# Side-chain swaps in a nanobody designed against a bacterial DUF86 protein

A leucine in a helix lay at the heart of the site, with an acidic residue beside it and others close by. It belonged to the target, a bacterial DUF86 domain-containing protein, and the binder modelled against it was a nanobody. All structures and binding effects here are model predictions, and experiments might show otherwise.

Target sequence: MNRDKVYIEHIIECIEKVEEMSLEGKGAFLDNYKVRDVILRNLQVMAESTQRISQDMKESNPNVKWSQISGFRNVLVHEYMGLDMELVWAVIENDIPILKKTIKNISKKL

Starting nanobody: DVQLQASGGGSVQAGGSLRLSCVASQNVISKSSTGWYRQVPGSQRERVALIFKDLIYMAGSVEGRFTISRDNAKNSIYLQMNNLKPEDSAVYYCRAADGTEYWGQGTQVTVSS

Predicted starting complex, target first:
Amino acid sequence: MNRDKVYIEHIIECIEKVEEMSLEGKGAFLDNYKVRDVILRNLQVMAESTQRISQDMKESNPNVKWSQISGFRNVLVHEYMGLDMELVWAVIENDIPILKKTIKNISKKL
Amino acid sequence: DVQLQASGGGSVQAGGSLRLSCVASQNVISKSSTGWYRQVPGSQRERVALIFKDLIYMAGSVEGRFTISRDNAKNSIYLQMNNLKPEDSAVYYCRAADGTEYWGQGTQVTVSS
Repeated sequence: MNRDKVYIEHIIECIEKVEEMSLEGKGAFLDNYKVRDVILRNLQVMAESTQRISQDMKESNPNVKWSQISGFRNVLVHEYMGLDMELVWAVIENDIPILKKTIKNISKKL
Repeated sequence: DVQLQASGGGSVQAGGSLRLSCVASQNVISKSSTGWYRQVPGSQRERVALIFKDLIYMAGSVEGRFTISRDNAKNSIYLQMNNLKPEDSAVYYCRAADGTEYWGQGTQVTVSS
């Protein structure tokens, strides 16, 4: 079994959950801890899954900002007490849709 | 109690450059999410740039023209603004967040045609 395929599919699933919960809007993200916790957990799992993608796959897809995703994972895991929800929401609005398109394109070629 | 002081605003012609500075009264820049927002009268504050650890976010409207940076030793962040356009005219506010939000007083940027 191609292990990259498993992680790519898992990343897509996590992104779709983030997008579904994000339909509730920024207000819900800031004020409803259940919405926020589901989003944050899936962002963390998504980012952790990208760390499991083979180096060959990463080198073949340099348009994905792999190091930025790794940095984001470190923030989610290690900076819990100082986590800025404005930063997280900026990632959701601007970076997640781009990543989804790219990752789905990779998935089609596996 | 953290105080933020923004400076460096002014008037320039379109195509010009400005460098904004924000100095914090305490050692918070290295430990918190910091950045710049801007506001035109009658509108909500809009996110321009954020920096936290190695992460930098830039709004699409300023990407490639603005650069955010920090100097932890001086407890400061900067916004280098190049190729300024009239639509960049606004009051620019610095923000720091470490569980609590802190806002500077703002510095006016005016870009004329």

Residues are numbered sequentially along each chain, without an antibody scheme. Initially, the binder's CDR2 loop covered a largely nonpolar patch around the target's Leu87, while Ser33 in CDR1 and Arg95 in CDR3 engaged the target's Asp84. Each round applied a swap, or a pair, to the best design so far.

## Round 1. Position 57

Arginine in place of Tyr57, in CDR2, gave poorer predicted binding. The tyrosine had rested on the target's Ala90 and Asn94 and hydrogen-bonded to the latter. With arginine, no reliable complex emerged, perhaps because a flexible, charged chain covers this helix less well than a ring.

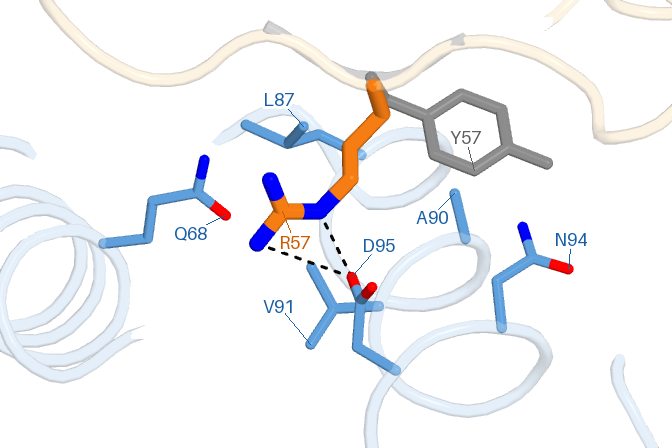
Arginine (orange) in place of Tyr57 (gray), with target residues including Ala90, Val91 and Asn94 in blue. Throughout, dashed lines are the polar contacts of just the one model drawn; the text follows the consensus of the predictions, so the two can differ.

## Round 2. Position 52

With glutamate in place of Phe52, also in CDR2, predicted affinity fell. The ring had lain against the target's Val75, Glu79 and Leu87. The variant could not be placed with confidence, but a carboxylate would plausibly sacrifice nonpolar contact and repel Glu79.

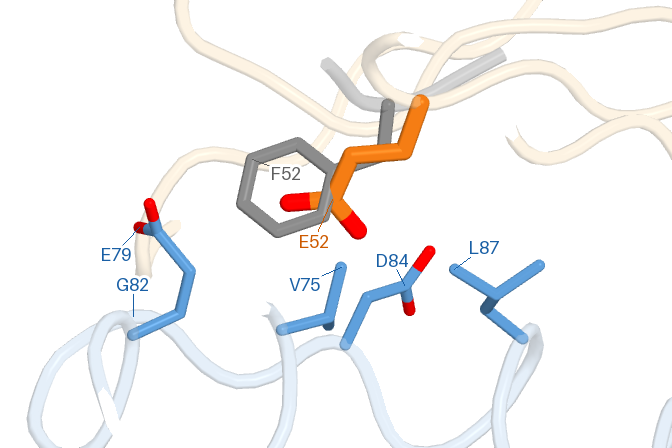
Glutamate in place of Phe52, near the target's Val75, Glu79 and Leu87.

## Round 3. Positions 55 and 57

Isoleucine in place of Leu55 and arginine in place of Tyr57 together produced looser modelled binding than the starting design. Leu55, in CDR2, had touched the target's Phe72 and Leu87, and the new binding mode was uncertain. Since the arginine had already fared worse alone, isoleucine could not be judged.

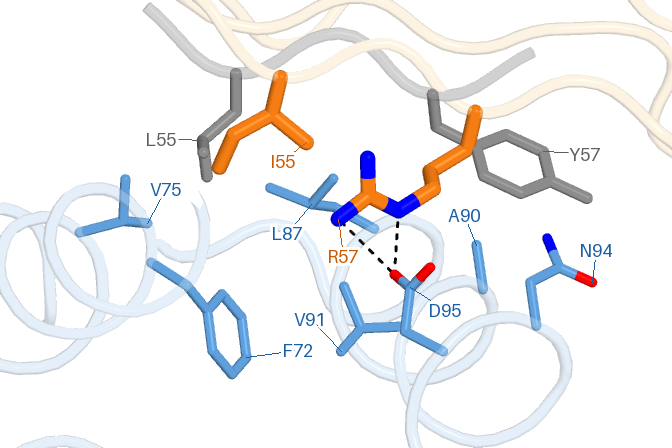
Isoleucine in place of Leu55 and arginine in place of Tyr57, with the target's Phe72, Leu87, Ala90 and Asn94.

## Round 4. Position 33

Threonine in place of Ser33 improved predicted binding and was carried forward. Serine had contacted and hydrogen-bonded to the target's Asp84. Threonine bonded to the backbone of Gly82 and Asp84 and also reached Leu87, probably through its extra methyl group. Nearby, the binder's Phe52 exchanged Leu87 for Gly82 and Leu83, and its Ala97 met Asp84.

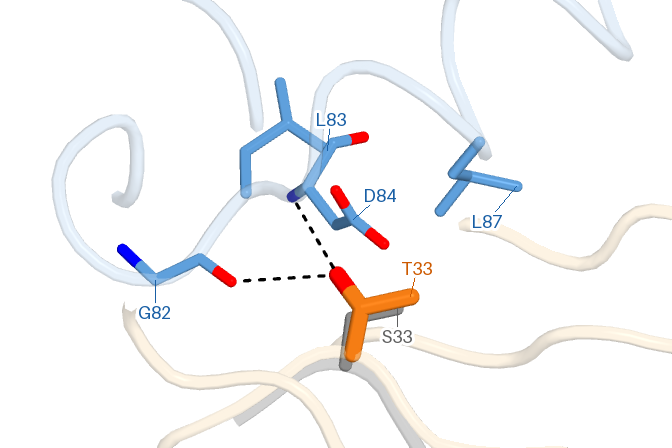
Threonine in place of Ser33, beside the target's Gly82, Asp84 and Leu87.

## Round 5. Position 53

After leucine was put in place of Lys53, in CDR2, computed affinity was reduced. Both side chains touched the target's Glu79, but only lysine could form a salt bridge, whose loss was the likely cost.

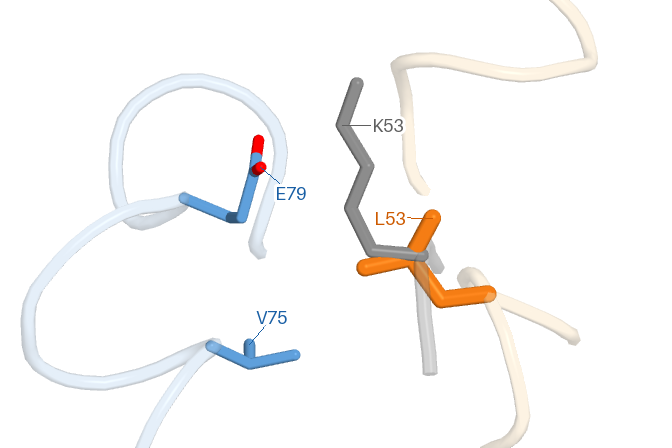
Leucine in place of Lys53, near the target's Val75 and Glu79.

## Round 6. Position 97

Serine in place of Ala97, in CDR3, produced modelled binding equivalent to that of the best design so far, and was not kept. It preserved contact with the target's Asp84 and added a hydrogen bond, which may merely have replaced one to water.

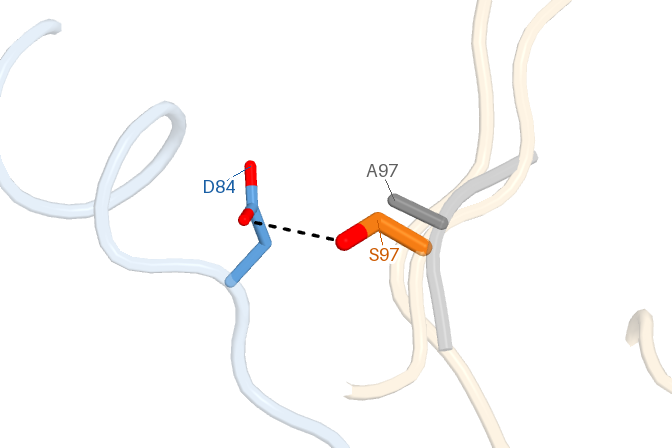
Serine in place of Ala97, next to the target's Asp84.

## Round 7. Position 52

Asparagine in place of Phe52 led to much poorer predicted binding. The ring had by now covered the target's Val75, Glu79, Gly82 and Leu83. No dependable pose was found for asparagine, which was presumably too small and polar for that surface.

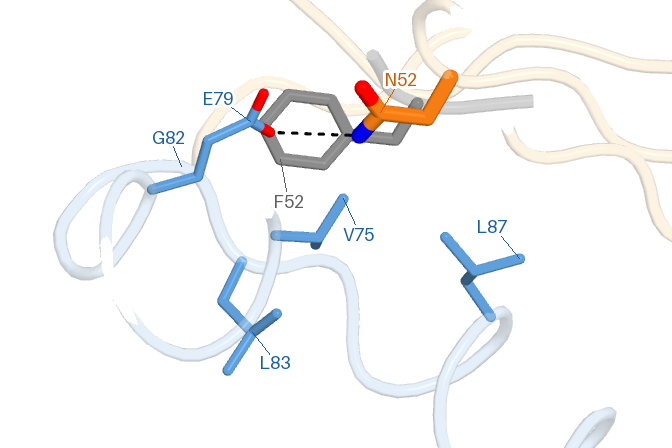
Asparagine in place of Phe52, with the target's Val75, Glu79, Gly82 and Leu83.

## Round 8. Position 52

With tryptophan in place of Phe52, expected affinity dropped sharply. The swap offered a larger ring to the same target surface, but the complex was too uncertain to show why it fared worse.

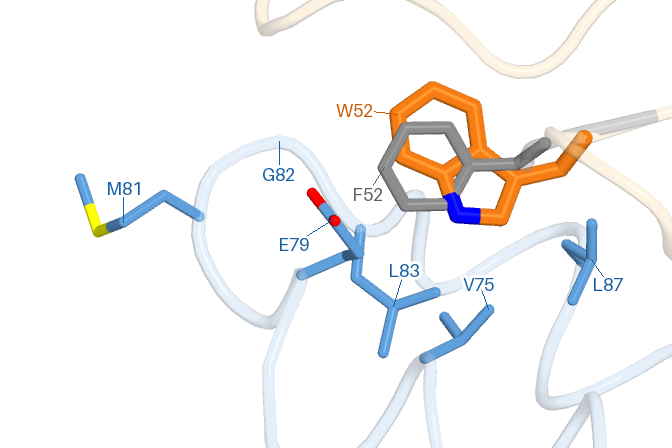
Tryptophan in place of Phe52, among the target's Val75, Glu79, Met81 and Leu83.

## Round 9. Positions 52 and 53

Serine in place of Phe52 and threonine in place of Lys53 produced far looser modelled binding. No convincing pose remained. The pair removed both the ring over the target's Val75 and the charge facing its Glu79, so their effects could not be separated.

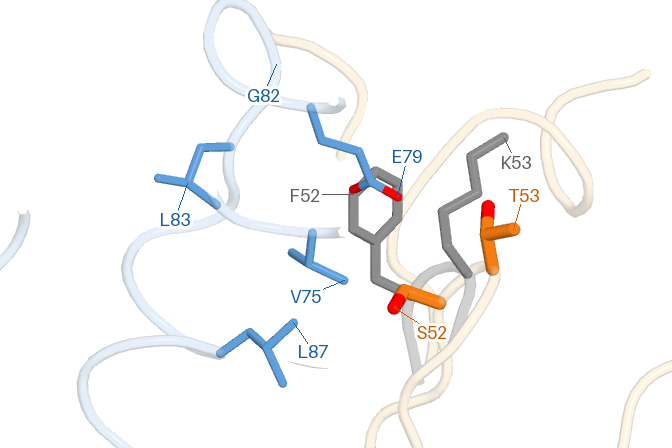
Serine in place of Phe52 and threonine in place of Lys53, near the target's Val75 and Glu79.

## Round 10. Positions 57 and 98

Tryptophan in place of Tyr57 and asparagine in place of Asp98 improved predicted binding, and both were retained. Tryptophan still covered the target's Ala90 and Asn94, added Val91, and hydrogen-bonded to the backbone of Ala90 instead of to Asn94. In CDR3, Asp98 had made no lasting contact, and asparagine only grazed the target's Met81 and Gly82. Either the broader ring or the removal of negative charge near an acidic site could have helped.

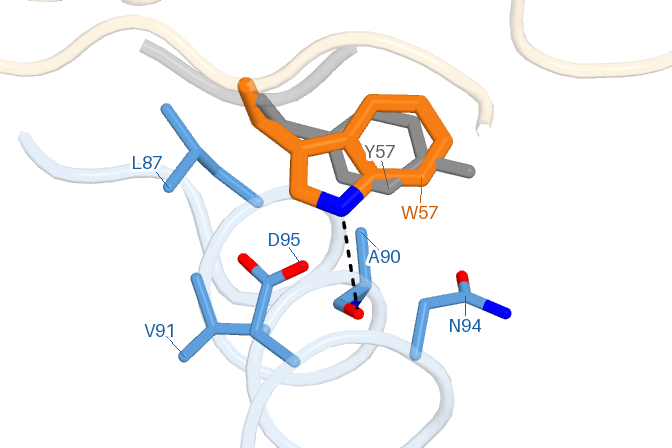
Tryptophan in place of Tyr57, against the target's Ala90, Val91 and Asn94.

## Round 11. Position 28

With isoleucine in place of Val28, in CDR1, predicted affinity was essentially unchanged, and valine stayed. Neither residue made steady contact with the target. A hydrogen bond appeared between the binder's Trp57 and the target's Asp95, without evident benefit.

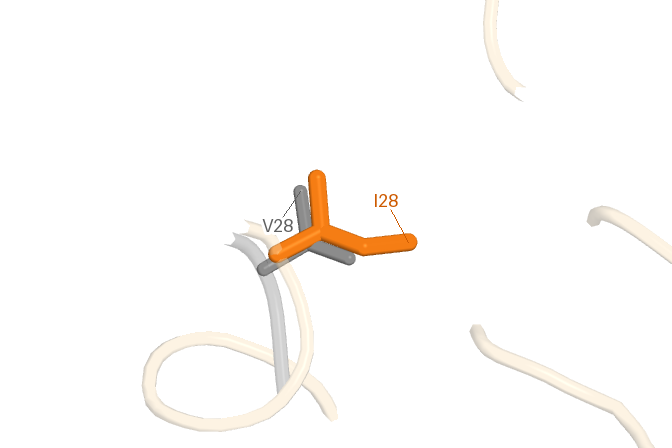
Isoleucine in place of Val28, with no target residue close enough to be drawn.

## Round 12. Position 50

Isoleucine in place of Leu50, in CDR2, produced looser modelled binding than the best design so far. Both isomers touched the target's Leu87. The binder's Trp57 gained contacts with Leu87 and Asp95, while its Ala97 lost Asp84. These mixed changes did not clearly explain the result.

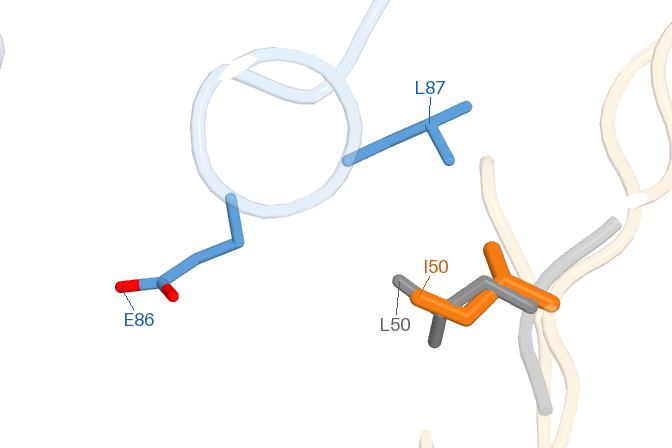
Isoleucine in place of Leu50, beside the target's Glu86 and Leu87.

## Round 13. Position 55

Phenylalanine in place of Leu55 greatly improved predicted binding and was carried forward. Leucine had reached only the target's Phe72 and Leu87, whereas the ring extended to Gln68, Gly71, Val75 and Val91 as well. It appeared to fill a largely nonpolar hollow between helices, where glycine leaves room for a flat side chain. The binder's Ile56 also gained a backbone hydrogen bond to Gln68, and its Trp57 bonded to Asp95.

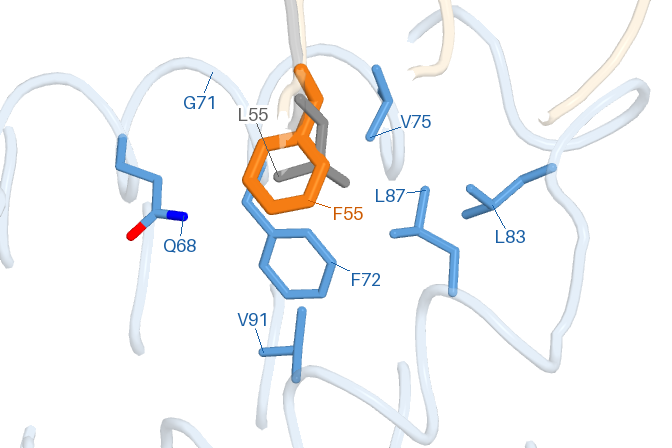
Phenylalanine in place of Leu55, among the target's Gln68, Gly71, Phe72, Val75, Leu87 and Val91.

## Round 14. Position 52

With arginine in place of Phe52, computed affinity declined. Arginine kept contact with the target's Val75 and formed a salt bridge with Glu79, but abandoned Gly82 and Leu83. The binder's Thr33 also lost its bond to the Asp84 backbone. The charge pair apparently could not repay these losses.

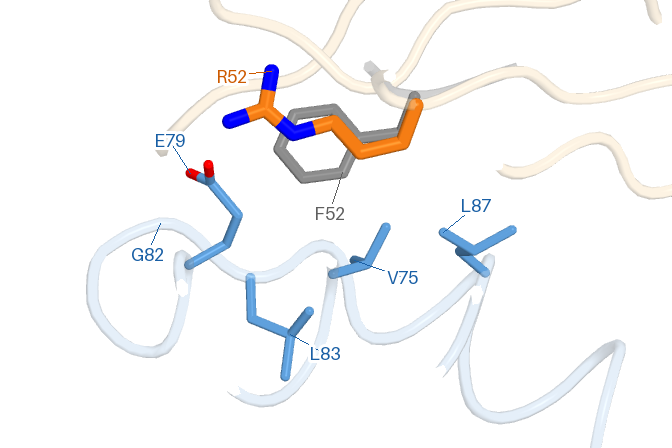
Arginine in place of Phe52, with the target's Val75, Glu79, Gly82 and Leu83.

## Round 15. Positions 55 and 95

Tyrosines in place of Phe55 and Arg95 produced looser modelled binding. Tyr55 touched the same target residues as phenylalanine. Tyr95 reduced the salt bridge with the target's Asp84 to a hydrogen bond and lost contact with Glu86, which now lay near the binder's like-charged Glu101. Either the lost positive charge or a hydroxyl in the nonpolar hollow could have been responsible.

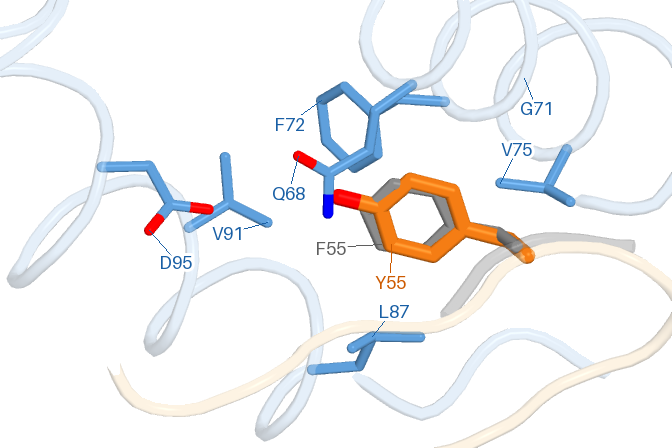
Tyrosine in place of Phe55, surrounded by the target's Gly71, Phe72, Val75, Leu87 and Val91.

## Round 16. Position 52

Tryptophan in place of Phe52, tried again, left predicted binding about the same and was not adopted. It matched the old contacts and added a hydrogen bond to the backbone of the target's Glu79. The contrast with round 8 suggested that the intervening swaps had made the interface more tolerant.

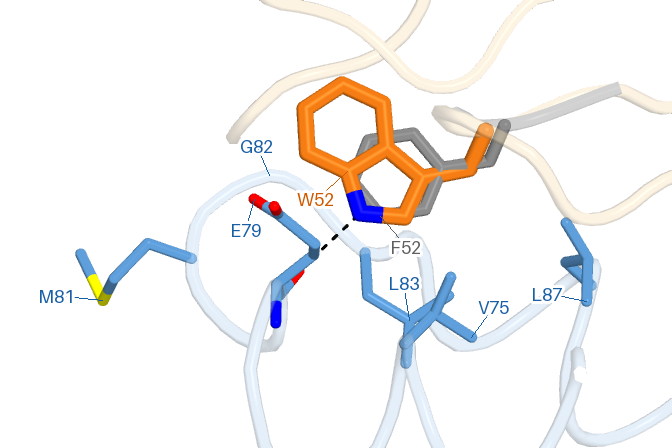
Tryptophan in place of Phe52, against the target's Val75, Glu79, Gly82 and Leu83.

## Round 17. Positions 33 and 52

With glutamine in place of Thr33 and tyrosine in place of Phe52, expected affinity fell steeply. Glutamine retained threonine's contacts with the target's Asp84 and Leu87. Tyrosine kept those of phenylalanine and added hydrogen bonds to the Glu79 and Gly82 backbone. The contacts did not explain the decline, and neither swap was tested alone.

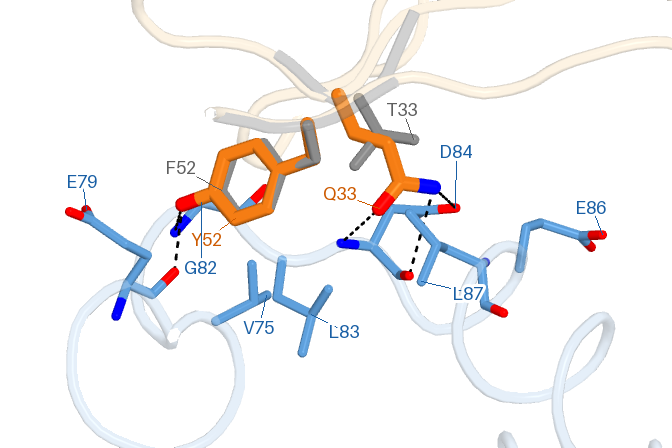
Glutamine in place of Thr33 and tyrosine in place of Phe52, near the target's Glu79, Gly82, Asp84 and Leu87.

## Round 18. Position 33

Serine in place of Thr33 produced looser modelled binding than the best design so far. It still hydrogen-bonded to the target's Asp84 but no longer reached Leu87, and the binder's Phe52 lost Leu83. This reversal of round 4 supported a role for the threonine methyl group.

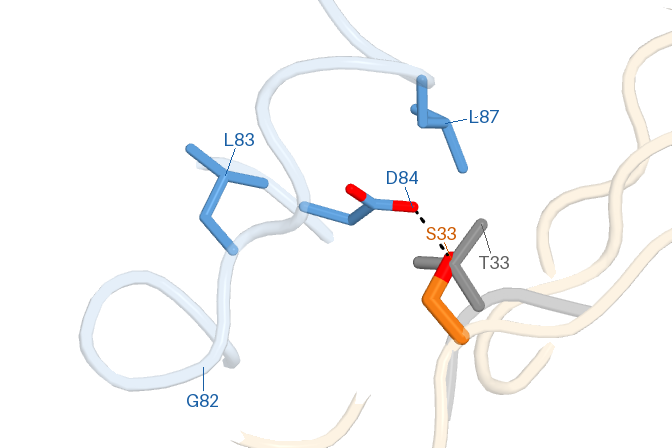
Serine in place of Thr33, beside the target's Asp84 and Leu87.

## Round 19. Position 52

Asparagine in place of Phe52, on a second attempt, gave much poorer predicted binding. Where the ring had spanned the target's Val75 to Leu83, asparagine merely brushed Val75 and Leu87. Although the binder's Asp54 met Asn74, its Thr33 lost the Asp84 backbone bond, Lys53 left Glu79 and Phe55 left Gly71. The ring therefore seemed to steady its neighbours as well.

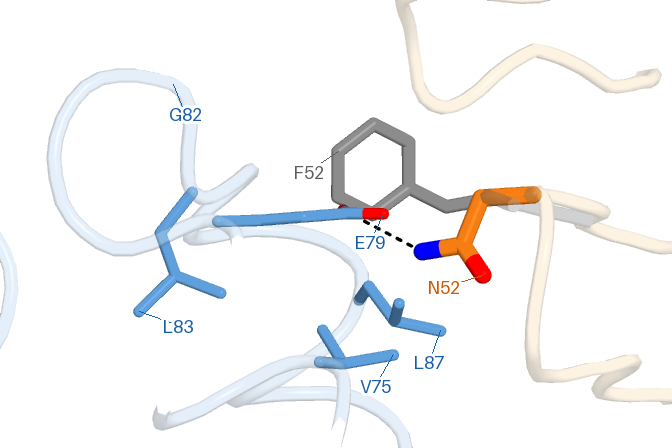
Asparagine in place of Phe52, near the target's Val75, Glu79 and Leu87.

## The final design

The best design overall came from round 13 and differed from the start by Thr33, Phe55, Trp57 and Asn98. It had a confidently modelled interface and was predicted to bind far better than the starting nanobody.

Final sequence: DVQLQASGGGSVQAGGSLRLSCVASQNVISKSTTGWYRQVPGSQRERVALIFKDFIWMAGSVEGRFTISRDNAKNSIYLQMNNLKPEDSAVYYCRAANGTEYWGQGTQVTVSS

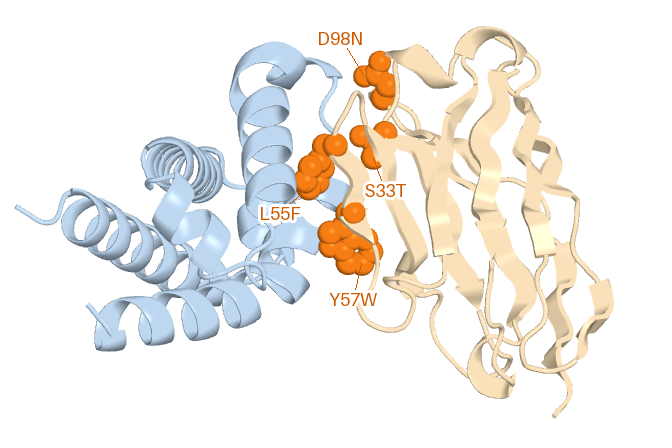
The final complex, with the target in pale blue, the binder in pale orange and the changed side chains as orange spheres.

## What the target wants from a binder

The predictions favored aromatic side chains along CDR2. Phenylalanine at binder position 55, between the target's Phe72 and Leu87, gave the largest gain. Phenylalanine also suited position 52, over Val75 and Leu83, where tryptophan at best equalled it. Tryptophan at 57 covered Ala90 and Val91, though it was only tested alongside Asn98. Against the target's Leu87, threonine was preferred to serine at binder position 33, and leucine to isoleucine at 50.

Around this core, the models favored keeping positive charge opposite the target's acidic residues. Lys53 outperformed leucine beside Glu79, although the final model showed no salt bridge there. The binder's Arg95 paired with Asp84, and its framework Arg47, never varied, paired with Glu86 and Glu93.

The predictions argued against charged or small polar side chains at binder position 52 and against arginine at 57. Extra hydrogen bonds alone brought no dependable gain, whereas each predicted improvement came with wider nonpolar contact.